The target is the toxin RelE1 from Brevundimonas, or possibly one domain of it: MNYRVRLLPPARSDLIRVSNFLAEVSPGAALRAADVLDKALRTLAMFPERAPKNRIGGRDMIVRFGQAGYVIRYRVVGADVIVTRIFHTLEDRSA

The starting design is a 68-residue minibinder with three helices: DLAGVMRDVEKVGAFLGPKFEKETKRLQRALRRYFDEGDFDVLDEINELEVKLTENAEKKMAAEALNN

A model of the two together, with the target as the first chain:
Amino acid sequence: MNYRVRLLPPARSDLIRVSNFLAEVSPGAALRAADVLDKALRTLAMFPERAPKNRIGGRDMIVRFGQAGYVIRYRVVGADVIVTRIFHTLEDRSA
Amino acid sequence: DLAGVMRDVEKVGAFLGPKFEKETKRLQRALRRYFDEGDFDVLDEINELEVKLTENAEKKMAAEALNN
């Protein structure tokens, strides 16, 4: 039931990056987003299969925040939930 | 995979007991709409219910650890 949630170094850097971006516009919103992300990450300890598998074998959990949100990319390996990346949904991943 | 997440919900629901049966059933219905129908409008409800169930499961586990 209780999985161990781990953030890989790229995911930890992603978390800092998305938080800093929002803090530049609204420090208050950045605090609320950090809380939303923390709570979402903690739910993976209970609901590790919450997101469907993508084509590369990982999983993308969509977390809404305001009119946008975040994507938490993770994999389940044994009793571990390994978070590999965190993106803002409007982040330009093509540029 | 709907089957996997339904197993997750069933395990958490059994741990929390009947006090959270309403929330558990609502979460199952919302997950079916998300996985089977591609209904992204239920994501807020799913996240909210998962957070509530997780927080209560954490409280129960913490309380049991203190009493042992």

The site on the target comprises a helical face (V36, K39, A40, R42, T43, A45, M46), the loop that follows it (F47 to P52), a strand (M61 to R64) and the N-terminal M1 and N2. All structures and binding outcomes here are predicted by computation, and none is measured in an assay. Each round makes substitutions in the parent, the best design so far.

Round 1 makes D1S at the binder's N-terminus, where the aspartate lies close to the like-charged target E49. Predicted affinity for the target improves. The serine only grazes target E49, P52 and R59, so the gain probably comes from relieving charge repulsion. D1S is carried forward.

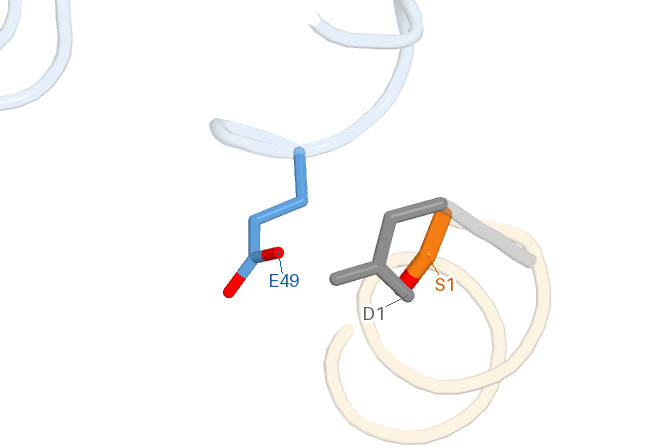
D1S beside target E49, with the old side chain gray, the new one orange and target residues blue. Throughout, dashed lines are the polar contacts of just the one model drawn; the text follows the consensus of the predictions, so the two can differ.

Round 2 combines F40Y and L53W in the binder's third helix. The backbone of F40 hydrogen-bonds to target R64, and L53 rests against target F47. Set against the parent, the variant is predicted to be a far weaker binder. It has no reliable bound pose from which to read contacts. Tryptophan may be too large for the space beside F47, but the two effects cannot be separated, and both substitutions are dropped.

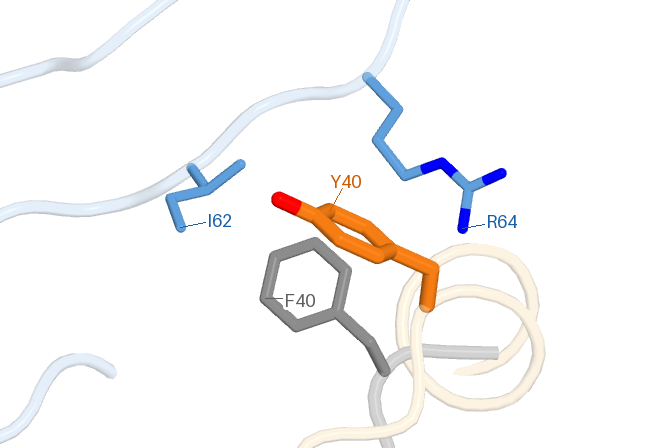
F40Y near target I62 and R64, with the variant laid onto the parent's pose.

Round 3 makes F40E alone, at the position whose backbone bonds to target R64. When it is introduced, predicted binding is essentially unchanged. The glutamate keeps the same hydrogen bond, which needs no particular side chain, so the aromatic ring seems dispensable. The parent retains F40.

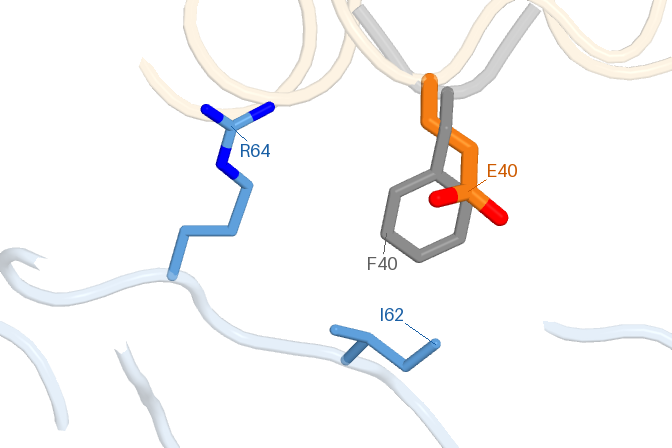
F40E with target I62 and R64.

Round 4 pairs V12I in the binder's first helix with E55Q in its third. V12 contacts target M1 and F47, while E55 forms a salt bridge with target K39. Predicted affinity worsens. I12 lies against target M46 and F47 but leaves M1, and Q55 hardly reaches K39. Binder F15 and D44 also lose their packing on target M1 and R64, respectively. Either disturbed packing or the missing charge pair could be responsible, and neither substitution is kept.

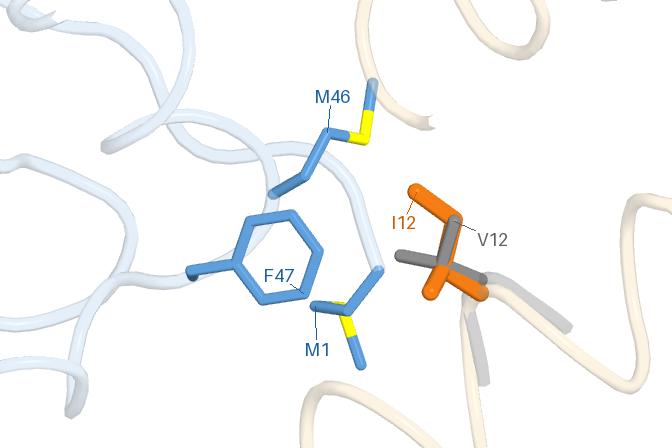
V12I with target M1, M46 and F47.

Round 5 makes F35G in the binder's second helix and A57K in its third, replacing residues that lie against target P52 and M46, respectively. The variant is a far weaker predicted binder than the parent. G35 makes no lasting contact, while K57 stays on M46 and hydrogen-bonds to target N2. Binder S1 gains hydrogen bonds to target E49, but binder D8 loses its hold on target F47, P48 and E49. Glycine removes the ring covering P52 and tends to destabilize helices, a plausible cause, although the lysine may contribute. The pair is discarded.

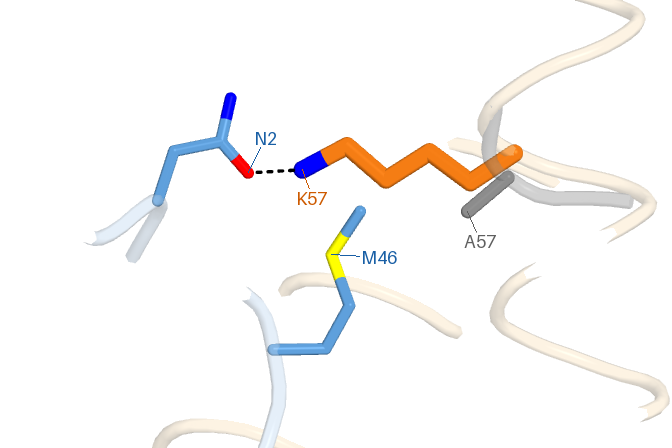
A57K with target N2 and M46.

Round 6 makes L43G in the binder's third helix, where the leucine packs against I62 and R64 of the target strand. With this substitution, predicted binding is weakened. The glycine has no persistent contact. Although binder V51 gains target T43, binder V12 and F15 leave target M1, and binder F35 leaves target P52. These distant losses suggest that the leucine helps seat the whole binder, and it stays.

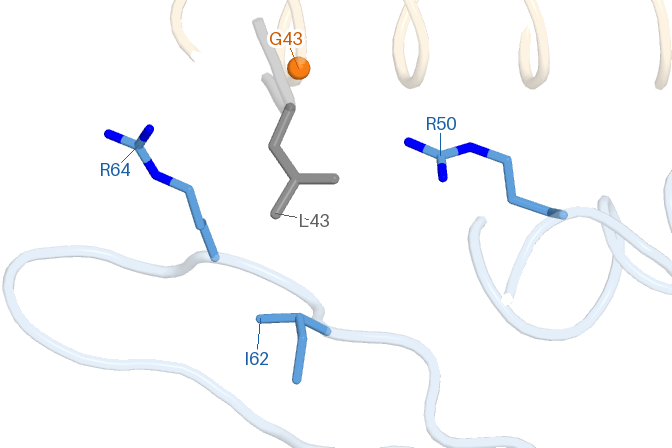
L43G with target R50, I62 and R64.

Round 7 combines L43M, at the same strand-facing position, with L31E in the binder's second helix, where the leucine only brushes target R50. Predicted affinity falls sharply. E31 forms no salt bridge with R50, and M43 merely skims target R50 and I62. Binder F35 gains packing on R50, but binder I46 loses it, binder V12 leaves target M1, and the bond from binder F40 to target R64 disappears. Methionine may fit the strand poorly, or the new charge may disturb the binder's core. Both leucines are retained.

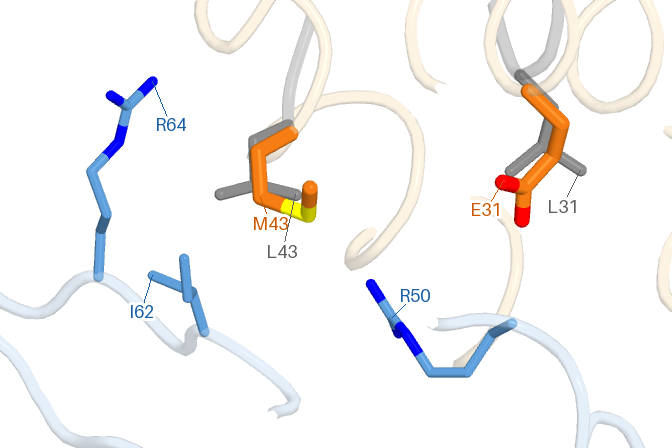
L43M and L31E with target R50, I62 and R64.

Round 8 makes V9M and F15W in the binder's first helix, where V9 touches target F47 and F15 touches target M1. Relative to the parent, the variant is expected to bind far more weakly. No dependable pose emerges. Both replacements are larger, so crowding is a reasonable guess, though neither can be singled out. The parent stands.

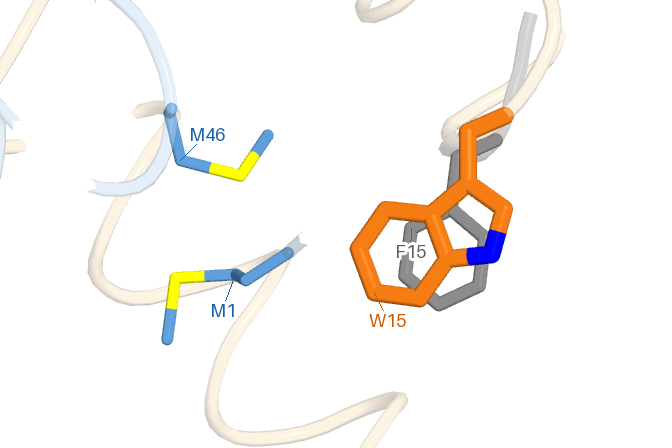
F15W with target M1 and M46.

Round 9 pairs F35Y with E58M. Binder F35 covers target P52, and E58, in the third helix, forms a salt bridge with target R42. When these are introduced, predicted binding improves. Y35 still covers P52 and adds a hydrogen bond to the backbone of target R50, while M58 gives up the salt bridge to pack on target M46. Binder V51 gains target T43, whereas binder D44 loses a salt bridge to target R64 and binder I46 leaves R50. The added hydroxyl and the nonpolar packing are both plausible sources of the gain, and the two substitutions enter the parent together.

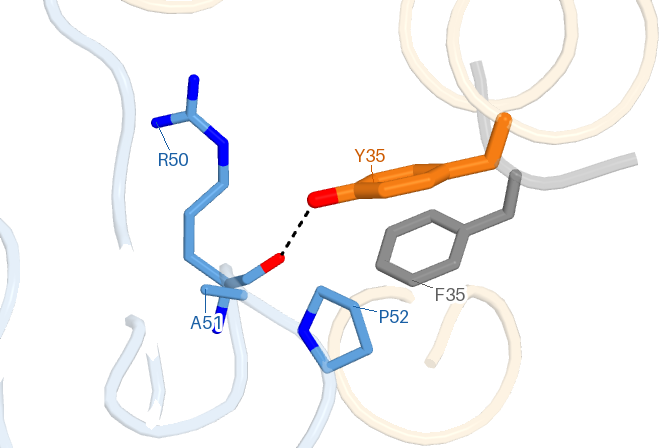
F35Y with target R50, A51 and P52.

Round 10 makes E55S and M61D in the binder's third helix. In this parent E55 only grazes target K39, while binder M61 lies against target N2 and M46. Predicted affinity is much worse. S55 has no stable contact, and D61 hydrogen-bonds to N2 but leaves M46. Binder M58 also leaves M46, and binder V12 leaves target M1. Stripping nonpolar cover from M46 is the likeliest explanation, although E55S is not tested alone. Neither is adopted.

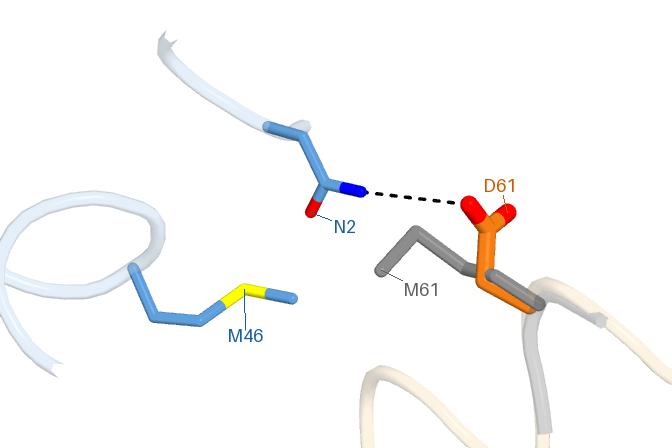
Binder M61D with target N2 and M46.

Round 11 combines R7L and V51F. Binder R7, in the first helix, forms a salt bridge with target E49, and V51, in the third, contacts target K39 and T43. The variant is a weaker predicted binder than the parent. L7 makes no sustained contact, F51 touches the same residues as the valine, and binder D8 now packs on E49 without the close approach of their charges. The lost salt bridge may account for the decline, as may the ring's bulk. The parent is unchanged.

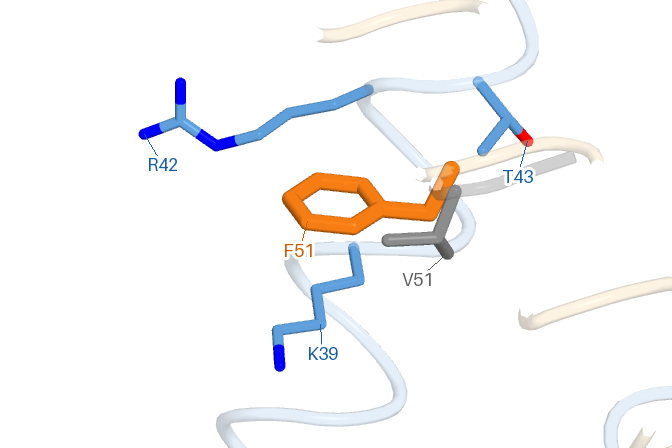
V51F with target K39, R42 and T43.

Round 12 makes D8H in the binder's first helix. The aspartate packs on target F47 and P48 and hydrogen-bonds to the backbone of E49, while lying near that residue's negative charge. With histidine introduced, predicted binding is greatly weakened. H8 hydrogen-bonds to target Y3 and touches P48 and E49, but the backbone bond, the F47 contact and the salt bridge from binder R7 to E49 are gone. Gains elsewhere, by binder L31 and I46 on target R50 and binder D44 on target R64, do not compensate. The aspartate's fit to the loop apparently outweighs any repulsion, and it is kept.

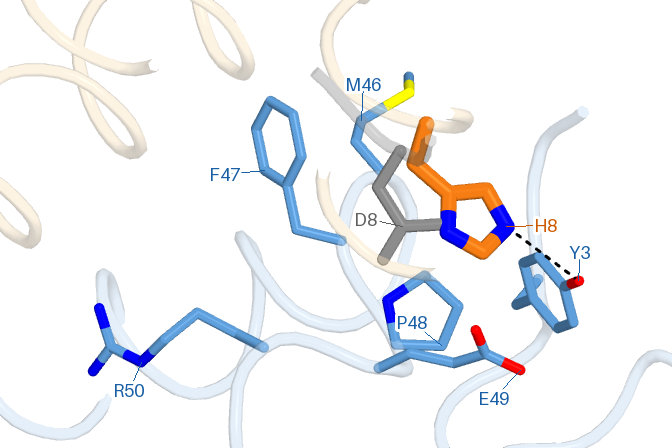
D8H with target Y3, M46, F47, P48, E49 and R50.

Round 13 pairs N47L and E50A in the binder's third helix. N47 hydrogen-bonds to target R50, and E50 forms a salt bridge with that arginine while packing on it and on target T43 and F47. Predicted affinity drops steeply. The variant has no trustworthy pose. Removing both polar partners may leave R50 uncompensated, and alanine is too short to replace the glutamate's packing. The pair is set aside.

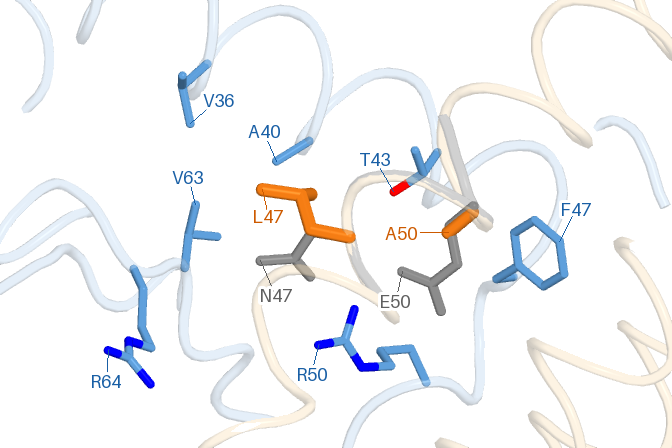
E50A and N47L near target T43, F47 and R50, with the variant laid onto the parent's pose.

Round 14 makes M58L, replacing a binder methionine that rests on target M46. Compared with the parent, this variant is predicted to bind more weakly. The leucine still contacts M46, while binder D44 regains its salt bridge with target R64 and binder V5 leaves target E49. These contacts do not clearly explain the result, though the unbranched methionine may fit more closely. M58 remains.

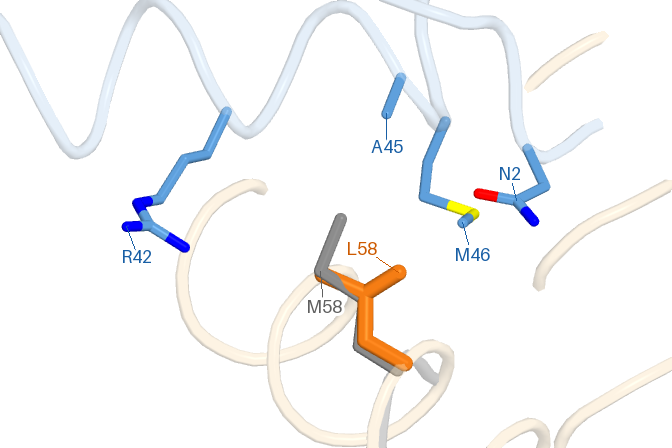
M58L with target N2, R42, A45 and M46.

Round 15 combines S1M with N47L. Binder S1 lightly touches target E49, A51 and P52, and N47 hydrogen-bonds to target R50. When both are introduced, predicted binding improves. The new binder M1 packs on target P52, and L47 on target A40. Binder Y35 gains a further hydrogen bond to R50, while binder V5 leaves E49. Added nonpolar contact at either position may explain the gain. Since leucine is accommodated here, the failure in round 13 probably reflects E50A, alone or in that combination. Both substitutions are carried forward.

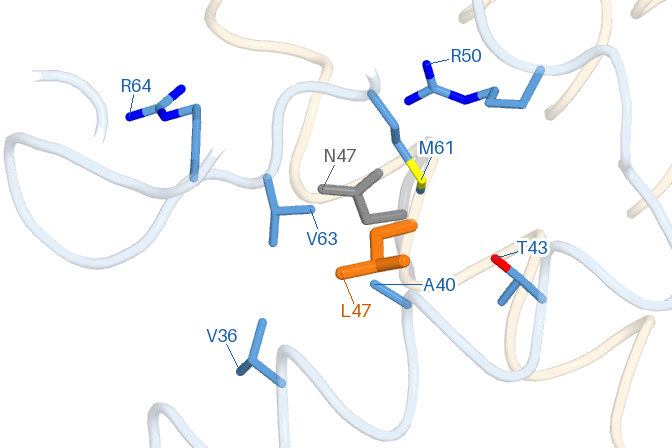
N47L with target V36, A40, T43, R50 and nearby strand residues.

Round 16 makes L27R in the binder's second helix, where the leucine lies against target F47. Predicted affinity is far lower. No credible pose is found, probably because a long, charged side chain disrupts the nonpolar cluster around F47. The leucine stays.

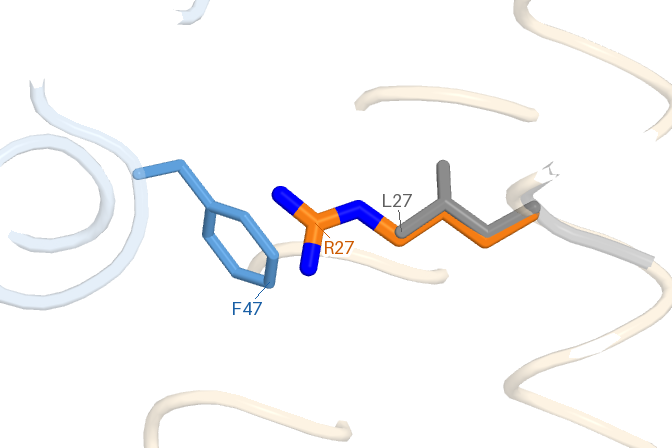
L27R near target F47, with the variant laid onto the parent's pose.

The best design overall is that of round 15, which differs from the start by D1M, F35Y, N47L and E58M. It has a confidently modelled interface and is predicted to bind far better than the starting design: MLAGVMRDVEKVGAFLGPKFEKETKRLQRALRRYYDEGDFDVLDEILELEVKLTENAMKKMAAEALNN

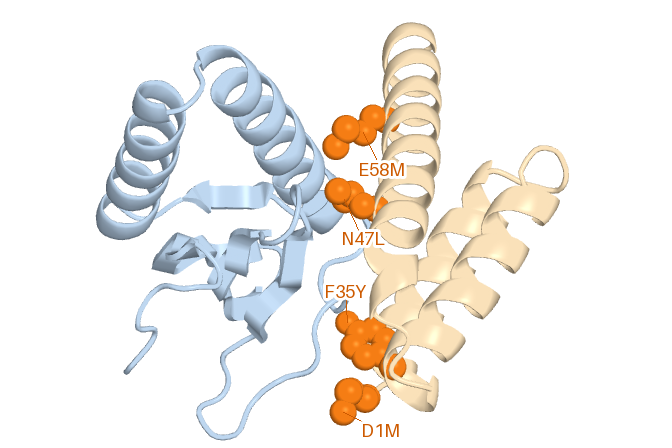
The final complex, with the target pale blue, the binder pale orange and side chains that differ from the start shown as orange spheres.

The predictions favor a binder that encloses target F47 with moderately sized nonpolar side chains, here V9, V12, L27 and L53, and covers target M46 with T54, A57, M58 and M61. They also favor leucine at binder position 43 against the strand and, in combination with other changes, leucine at 47 against target A40, with tyrosine at 35 and methionine at 1 over target P52. The preferred polar contacts center on the target loop: binder D8 bonds to the backbone of E49, R7 pairs with its charge, and E50 and Y35 engage target R50. Binder position 40 contributes through its backbone and accepts glutamate as well as phenylalanine.

The predictions disfavor aspartate at binder position 1, histidine at 8, arginine at 27, glycine at 43 and leucine in place of methionine at 58. Evidence from paired substitutions, which is less certain, also argues against enlarging the residues around target F47, placing charge beside target M46, and removing the ring at binder position 35 or the glutamate at 50.